The target was a protein from Dyadobacter annotated as haem-NO-binding, and the sequence used may be just one domain of it. The site was a stretch of helices and adjoining loops, bearing both hydrophobic and charged side chains. The binder was a 115-residue nanobody.

Target sequence: MIIPLQINDTQIFMEKNLFGQDYAPESVSDQLLLQLNGIEFSDSFIEILRRTEQRANTFRRFYQEEHLEEIQLLTFLRDILQEISHLLEICPGSITYDFDDIWLQKNKAILLAILLDCLLAEIPKGNGFGKEPQIKIQCRFQYGKLEFLYGIVGDTDPLFKNLSPHCNSLIETVVRMLNGKSSFHAEENFCFELSFKNA

Starting nanobody: QVQLQESGGGLVQAGGSLRLSCAVSGIDISFYYMYWYRQAPGKQRELVAIIAPNGGTKYADSAKGRFTISRDNTKNTVYLQMDNLKPEDTAVYYCNAGTGYDEYWGQGTQVTVSS

The predicted pose of the binder on its target:
């Protein structure tokens, strides 16, 4: 069971500085890594998390009077995944996007992208012995709620049917930070679903 | 510094068995896909077996039923049990550790199967 947390205006996990004072990390990727304390990810993956957040600044839009930071989700994820798929040796044409026109709060878009980065990293290099995986990413927006689906479809290598413990821990933490709900199916195809509110 | 150290190779007669070990330092193998590759003289390196972070395994057709990949996360070590060896299995066997973003190779261990 994952206990949801909100990022912007609600509870965040605090850390103590050297003087015992409460301290909240400035960036959402650093907040995520803090909550994953005791779990080590590779330096390469940490760098990808930071680059994902840095890229969000180039895709955000400000509303004139409120300085709200929103990101058009499809264009952002496409840009991130073009780089990520190259690094992971995944053919960009094997990823299908099926998105509503969604503008998402910056920090939530970053968390979703980091979760997606981790899911993609679970695909073995060189695709193991199998065919290029067929990956479907779907986002729907209804009643103020985003519904995200990640699937590896078709007759896929059994290696795609379960997540590593580290990826599971990261996903659980992201879902909690989004105050969301998630489910996982691995019978015939690998399928991960996540829902959360934008506000 | 990440190091992968293969051992357990040698000369064996056809029909015999060998167990290769790959001792790993500098990373925790429980988060990595662990691979065994082999390269015979004059041939390209080929993938033999995979064990995933979740424990799933897969084998090349030439190895199925004869080879078993396994690991012991408490010893940070990966194994390849090779049974019913054939002369065609003669090669340098390499251990490889990879996530999606990182890849590390061992130096290889020679396996020679005589008839």
């Amino acid at each position: 069971m994952i206990i949801p947390l909100q990022i912007n205006d609600t509870q965040i996990f605090m850390e103590k500085n050297l003087f015992g004072q409460d301290y909240a990390p400035e960036s959402v990727s650093d907040q995520l890594l803090l909550q994953l304390n005791g779990i080590e990810f590779s330096d390469s993956f940490i760098e990808i998390l930071r680059r994902t957040e840095q890229r969000a600044n180039t895709f955000r839009r400000f509303y004139q009077e409120e300085h709200l930071e929103e990101i058009q989700l499809l264009t952002f994820l496409r840009d991130i995944l073009q780089e990520i798929s190259h690094l992971l040796e995944i053919c960009p044409g094997s990823i299908t996007y099926d998105f509503d026109d969604i503008w998402l709060q910056k920090n939530k878009a970053i968390l979703l992208a980091i979760l997606l980065d981790c899911l993609l990293a679970e695909i073995p290099k060189g695709n193991g012995f199998g065919k290029e995986p067929q990956i479907k990413i779907q986002c729907r927006f209804q009643y103020g709620k985003l519904e995200f689906l990640y699937g590896i479809v078709g007759d896929t290598d059994p290696l795609f049917k379960n997540l590593s413990p580290h990826c599971n821990s990261l996903i659980e933490t992201v879902v909690r930070m989004l105050n969301g709900k998630s489910s996982f199916h691995a019978e015939e195809n690998f399928c991960f679903e996540l829902s959360f509110k934008n506000a | 510094q990440v190091q992968l150290q293969e051992s357990g190779g040698g000369l064996v007669q056809a029909g015999g068995s060998l167990r290769l070990s790959c001792a790993v330092s500098g990373i925790d193998i429980s988060f990595y896909y662990m691979y065994w590759y082999r390269q015979a003289p004059g041939k390209q390196r080929e993938l033999v077996a995979i064990i995933a972070p979740n424990g799933g395994t897969k084998y090349a057709d030439s190895a199925k039923g004869r080879f078993t990949i396994s690991r012991d996360n408490t010893k940070n070590t990966v194994y390849l049990q090779m049974d019913n060896l054939k002369p065609e299995d003669t090669a340098v066997y390499y251990c490889n550790a990879g996530t999606g973003y990182d890849e590390y190779w061992g130096q290889g261990t020679q396996v020679t199967v005589s008839s």

Residues are numbered sequentially along each chain, not by an antibody scheme. All structures and outcomes here were computed, with no experimental measurement. Each step altered the incumbent, the best design up to that point, and was compared with it.

## Step 1: I50N

According to the prediction, I50N made the binder much worse at holding the target. In CDR2, I50 had rested against target G128, F129 and L159, whereas the variant could not be placed reliably. A polar amide probably suited this hydrophobic patch poorly. The substitution was dropped.

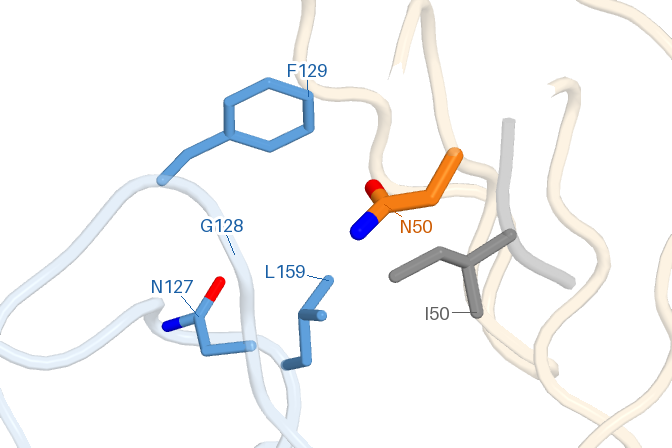
I50N near target G128, F129 and L159, with the old side chain gray, the new one orange and target residues blue. These views use one predicted model apiece and draw its polar contacts as dashes; the text counts only contacts that most of the models share.

## Step 2: D28K and K58N

With D28K and K58N introduced, predicted affinity rose. In CDR1, D28 had lacked a stable partner; K28 just reached target E40, which binder F31 now contacted too. In CDR2, N58 replaced lysine's salt bridge to target D157 with a hydrogen bond, kept target F129 and added L159. Neither substitution could be credited alone, and both were carried forward.

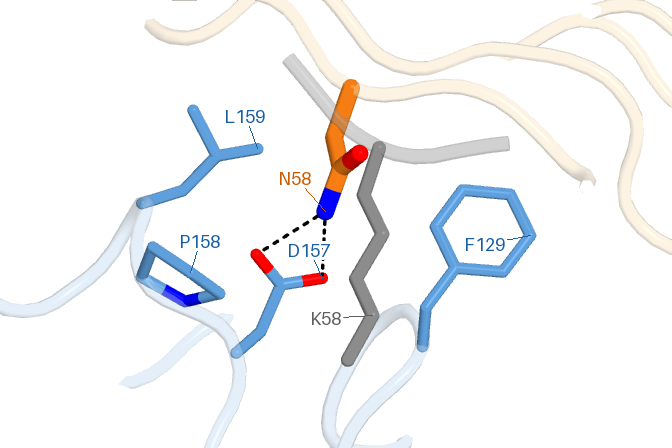
K58N beside target F129, D157, P158 and L159.

## Step 3: I50L and G100E

For I50L with G100E, the predicted call was greatly reduced binding. No dependable pose emerged. Leucine kept position 50 hydrophobic but changed its branching. In CDR3, glutamate put bulk and charge where G100 had grazed target L87, L88, A121 and K125. Either could have been responsible, and neither was kept.

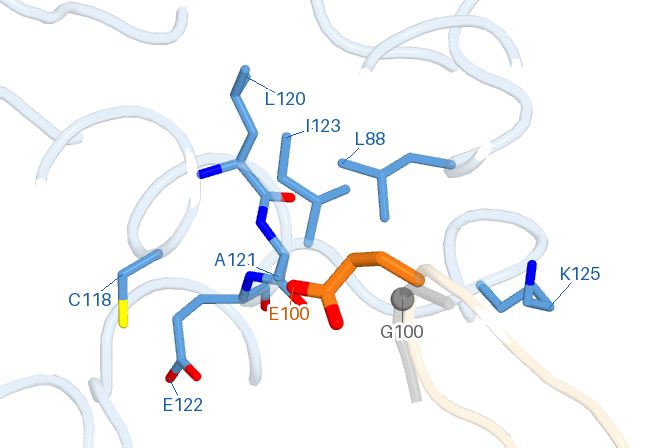
G100E laid onto the earlier design's pose, near target L88, A121, E122 and K125.

## Step 4: T99Y

Here is what T99Y did in the model: it raised affinity. In CDR3, T99 had only brushed target K125. Y99 lay against target A121, E122 and H166 and hydrogen-bonded to the last two. Its longer reach and ring hydroxyl apparently suited this partly polar surface, and it joined the incumbent.

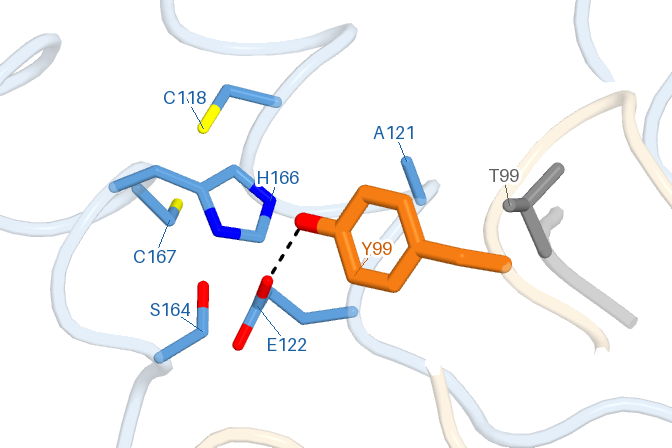
T99Y beside target A121, E122 and H166.

## Step 5: Y59R and G100L

Following Y59R and G100L, the complex showed impaired predicted binding. CDR2 position 59 skimmed target F129 either way. L100 met target S44, F45, I48 and A121 but lacked glycine's backbone hydrogen bond to target K125. Binder F31 and Y33 gained contacts, while K28, P53 and Y99 lost some. Leucine's bulk may have shifted the fit, though its effect was not isolated. Both were discarded.

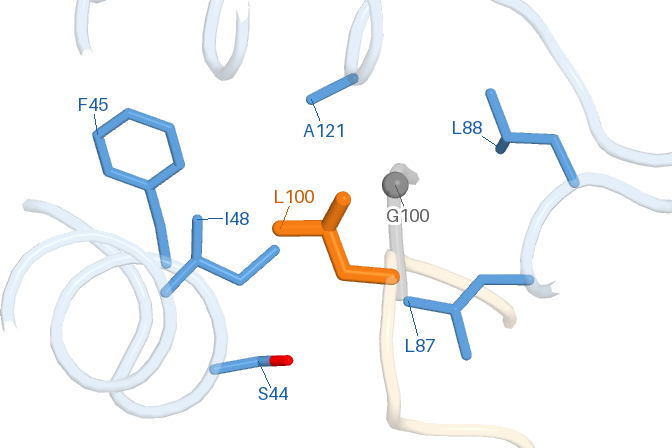
G100L beside target S44, F45, I48 and A121.

## Step 6: Y33F

Consider Y33F, which improved modelled binding. In CDR1, Y33 had contacted target P124 and hydrogen-bonded to the E122 backbone. F33 gave up that bond but lay along target E122, I123 and P124, perhaps seating better without the hydroxyl.

CDR3 adjusted as well. Binder E103 gained a salt bridge to target K125, while G100 lost its bond there, and binder Y101 exchanged target S44 and L88 for E83. F33 was carried forward.

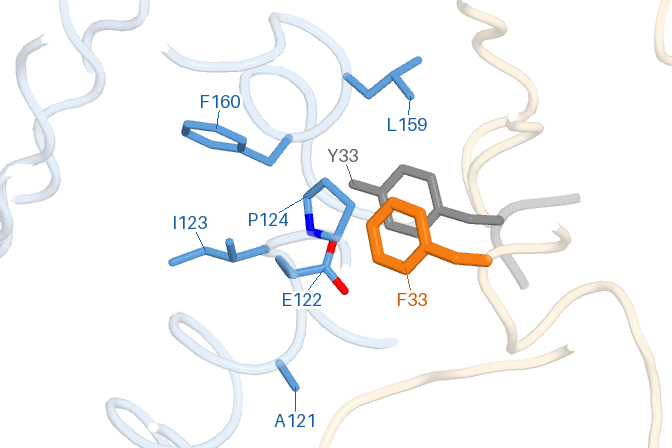
Y33F beside target E122, I123 and P124.

## Step 7: F31L

According to the prediction, F31L left the binder about as good at holding the target. Both side chains at this CDR1 position contacted target E40, F41 and H166, and binder D102 gained a hydrogen bond to target S42. Hydrophobic bulk seemed sufficient without a ring. The incumbent kept F31.

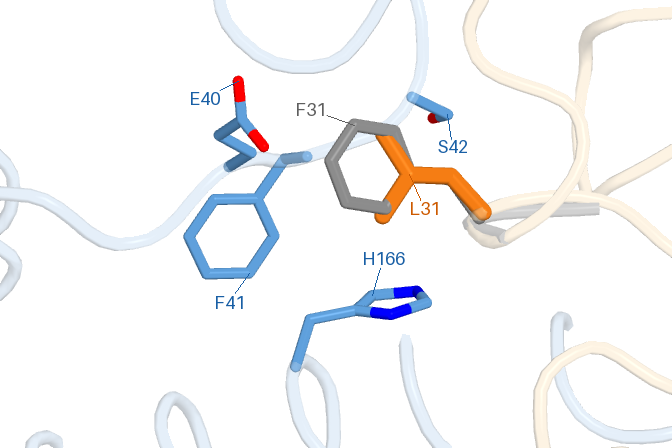
F31L beside target E40, F41 and H166.

## Step 8: F31N and N58L

With F31N and N58L introduced, computed affinity fell. The smaller, polar N31 lost target F41 and only grazed E40 and H166. L58 contacted target F129, P158 and L159 but could not hydrogen-bond to D157. Either loss might have outweighed a new bond from binder Y37 to target K125. The pair was dropped.

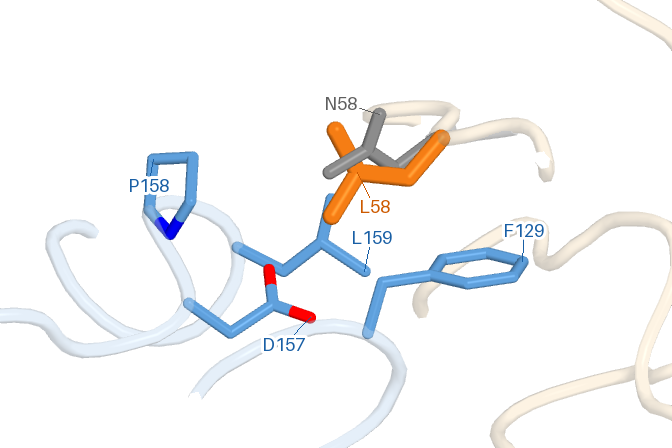
N58L beside target F129, D157, P158 and L159.

## Step 9: Y99P

For Y99P, the predicted call was sharply reduced binding. Proline lost the packing and hydrogen bond with target E122 and scarcely reached A121. Binder Y101 lost its bond to target D117, and binder E103 came near the like-charged target E89. Proline's constrained backbone may have distorted CDR3, beyond the loss of the aromatic ring. Y99 stayed.

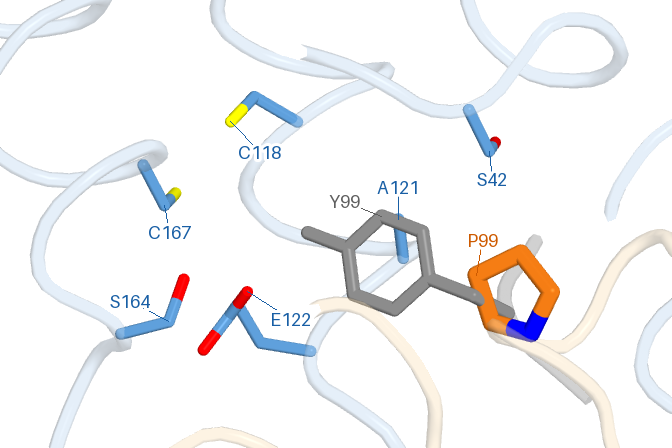
Y99P near target A121 and E122.

## Step 10: N54D and Y101E

Here is what N54D and Y101E did in the model: they lowered affinity greatly. The variant had no trustworthy pose. In CDR2, N54 had hydrogen-bonded to the backbone of target L159 and N162, and aspartate lacks its side-chain donor. In CDR3, Y101 had nestled among target I48, R51, E83, I84, L87 and D117, bonding to D117. Glutamate plausibly clashed with those hydrophobic and acidic neighbours, but the two effects were not separated. Neither was kept.

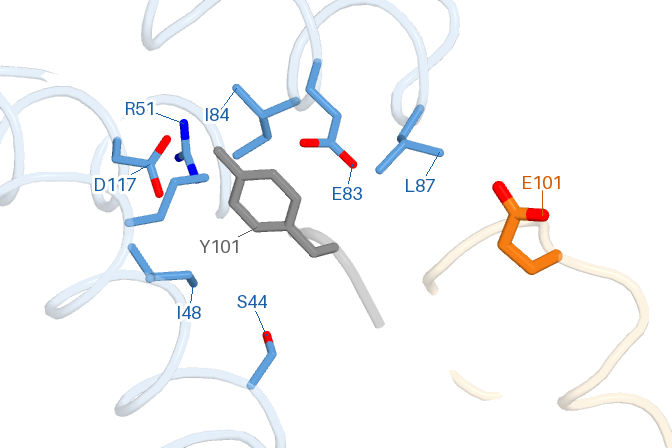
Y101E laid onto the earlier design's pose, near target I48, R51, E83, I84, L87 and D117.

## Step 11: N58G and Y59R

Following N58G and Y59R, predicted binding was impaired. G58 lost target L159 and the hydrogen bond to D157, and hardly met F129. R59 remained as peripheral as the tyrosine had been. The contacts pointed to position 58, although R59 was never tested alone. The incumbent stood.

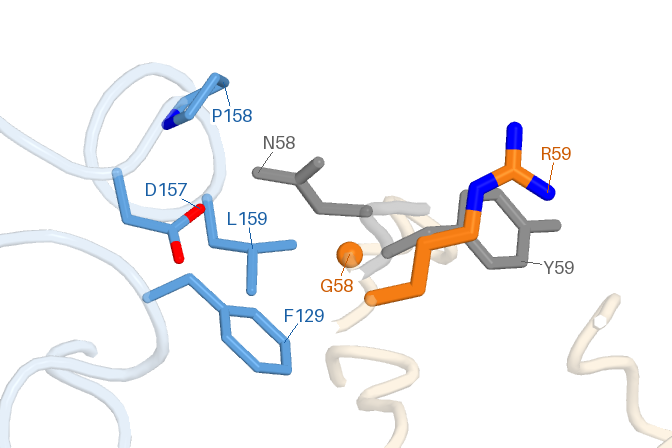
N58G and Y59R near target F129, D157 and L159.

## Step 12: Y101M and D102N

Consider Y101M with D102N, which worsened modelled binding. M101 retained target E83, I84 and L87 but lost I48, R51 and the bond to D117. Next to it in CDR3, N102 preserved aspartate's hydrogen bond to target S44. The missing ring and hydroxyl seemed the likelier cause, and new contacts with target K125 did not compensate. Both were dropped.

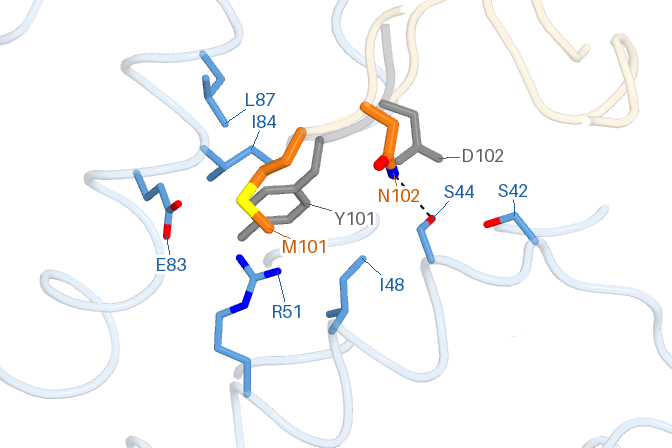
Y101M and D102N beside target S44, E83, I84 and L87.

## Step 13: Y32I

According to the prediction, Y32I made the binder far worse at holding the target. In CDR1, Y32 had rested on target S42 and hydrogen-bonded to the D43 backbone; I32 made no lasting contact. Binder K28 and F31 also lost target E40, and binder F33 lost I123. Despite gains elsewhere, this suggested that Y32 helped seat the whole loop, and it was retained.

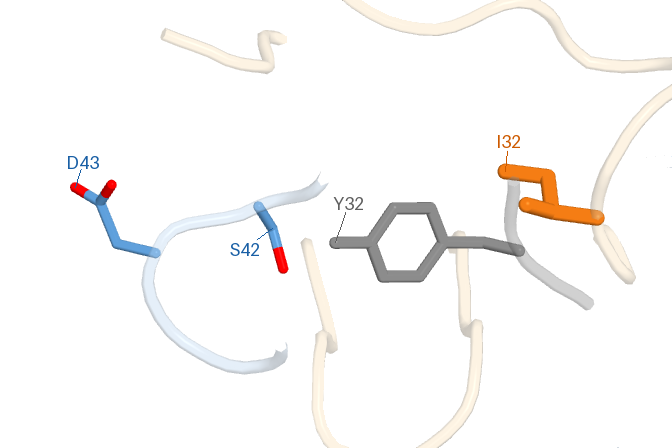
Y32I near target S42 and D43.

## Step 14: Y104R

With Y104R introduced, predicted affinity fell steeply. In CDR3, Y104 had hydrogen-bonded to target D43. Arginine might seem a natural partner for aspartate, yet no reliable pose was found. The contacts did not explain so large a loss. Y104 stayed.

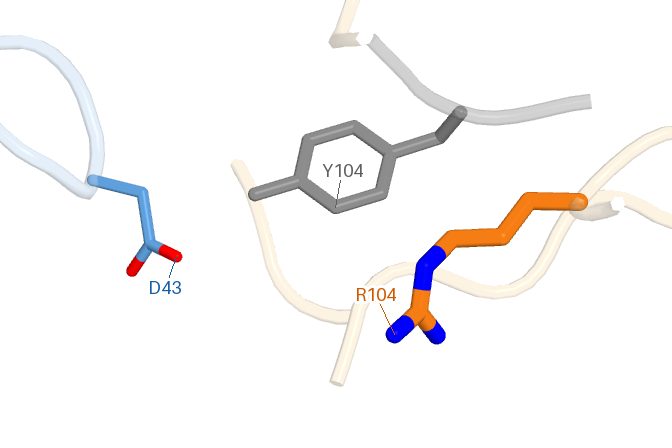
Y104R laid onto the earlier design's pose, near target D43.

## Step 15: Y99F

For Y99F, the predicted call was reduced binding. The ring still lay on target A121 and E122, but the hydrogen bond to E122 disappeared, and binder Y101 lost target D117. The loss was milder than with proline, suggesting that ring and hydroxyl both contributed. The incumbent kept its tyrosine.

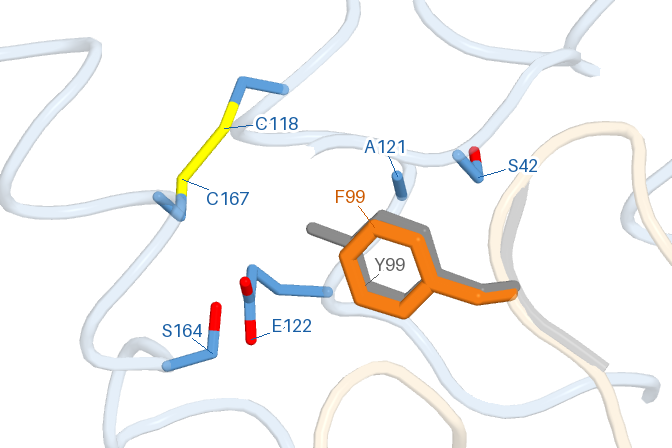
Y99F beside target A121 and E122.

## Step 16: F33V

Here is what F33V did in the model: it lowered affinity greatly. Valine contacted target F160 in place of E122, I123 and P124, and binder Y101 again lost target D117. Valine was probably too short to cover the surface that the aromatic rings had reached. F33 remained.

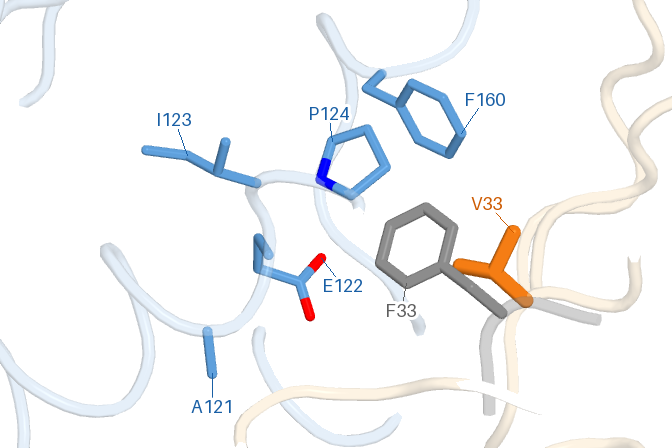
F33V near target E122, I123, P124 and F160.

## Step 17: Y35H and D102S

Following Y35H and D102S, predicted binding was severely impaired. In CDR1, H35 lost tyrosine's hydrogen bond to the target K125 backbone and found no stable replacement. S102 lost the bond to target S44, only brushing it and D43, and binder A52 lost target L159. Both new side chains may have been too short, but their shares were unknown. Neither was kept.

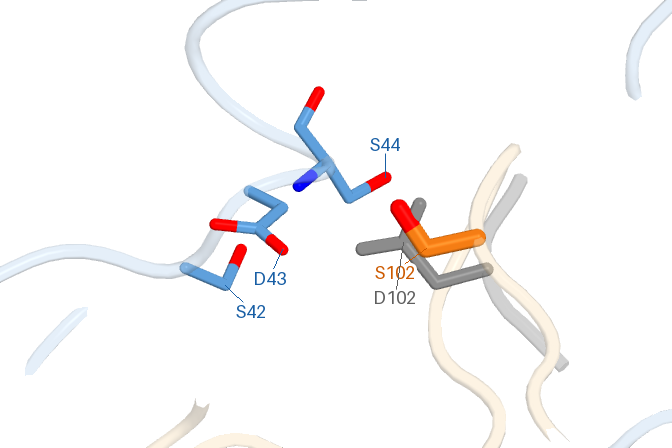
D102S near target S42, D43 and S44.

## Step 18: D102W

Consider D102W, which worsened modelled binding. Tryptophan spread over target S44, E47 and I48 but gave up the hydrogen bond to S44. Added surface apparently did not make up for a well-placed polar group, and D102 stayed.

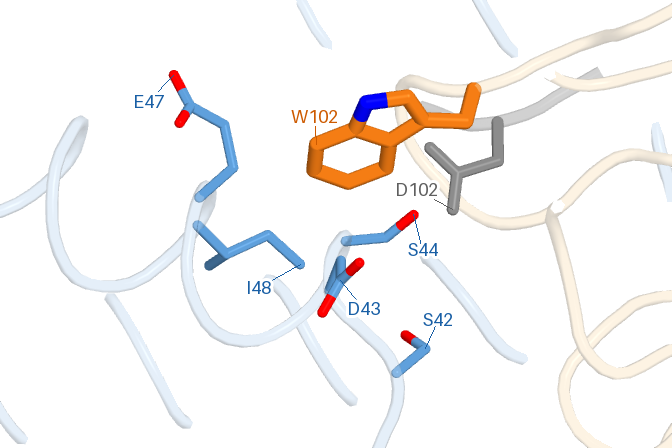
D102W beside target S44, E47 and I48.

## The resulting design

The best design overall came from step 6 and carried D28K, Y33F, K58N and T99Y. Its interface was modelled with confidence, and its predicted binding was far better than that of the starting nanobody.

Final nanobody: QVQLQESGGGLVQAGGSLRLSCAVSGIKISFYFMYWYRQAPGKQRELVAIIAPNGGTNYADSAKGRFTISRDNTKNTVYLQMDNLKPEDTAVYYCNAGYGYDEYWGQGTQVTVSS

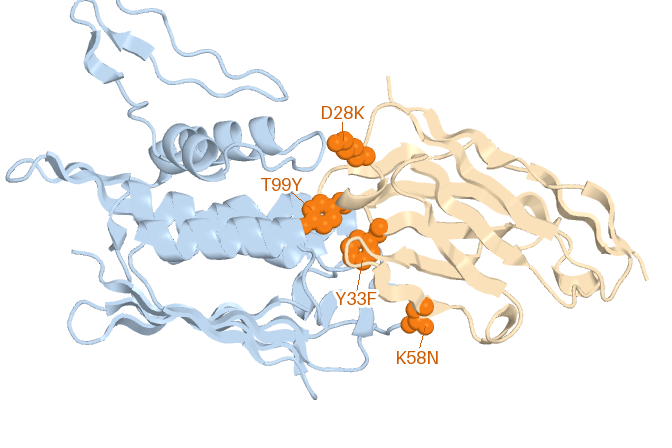
The whole final complex, with the target pale blue, the binder pale orange and side chains that differ from the start as orange spheres.

## What the target wants from a binder

The predictions favored aromatic side chains matched to their surroundings: binder F33 along target E122 to P124, Y99 bonding to target E122, Y32 at target S42 and D43, and Y104 at target D43. Position 31 accepted phenylalanine or leucine, and I50 suited the hydrophobic patch at target F129 and L159.

On less direct evidence, mostly from paired substitutions, they favored binder Y101 between target I84, L87 and D117, Y35 reaching the target K125 backbone, and a small G100. They also favored N54 against the target backbone, N58 bonding to target D157, K28 near target E40, and D102 bonding to target S44.

The predictions argued against shrinking the aromatics at binder positions 32, 33 and 99, placing asparagine at 50 or arginine at 104, and trading polar bonds for bulk at 102. Hydroxyls had to be judged site by site: removing one improved predicted binding at position 33 and weakened it at 99.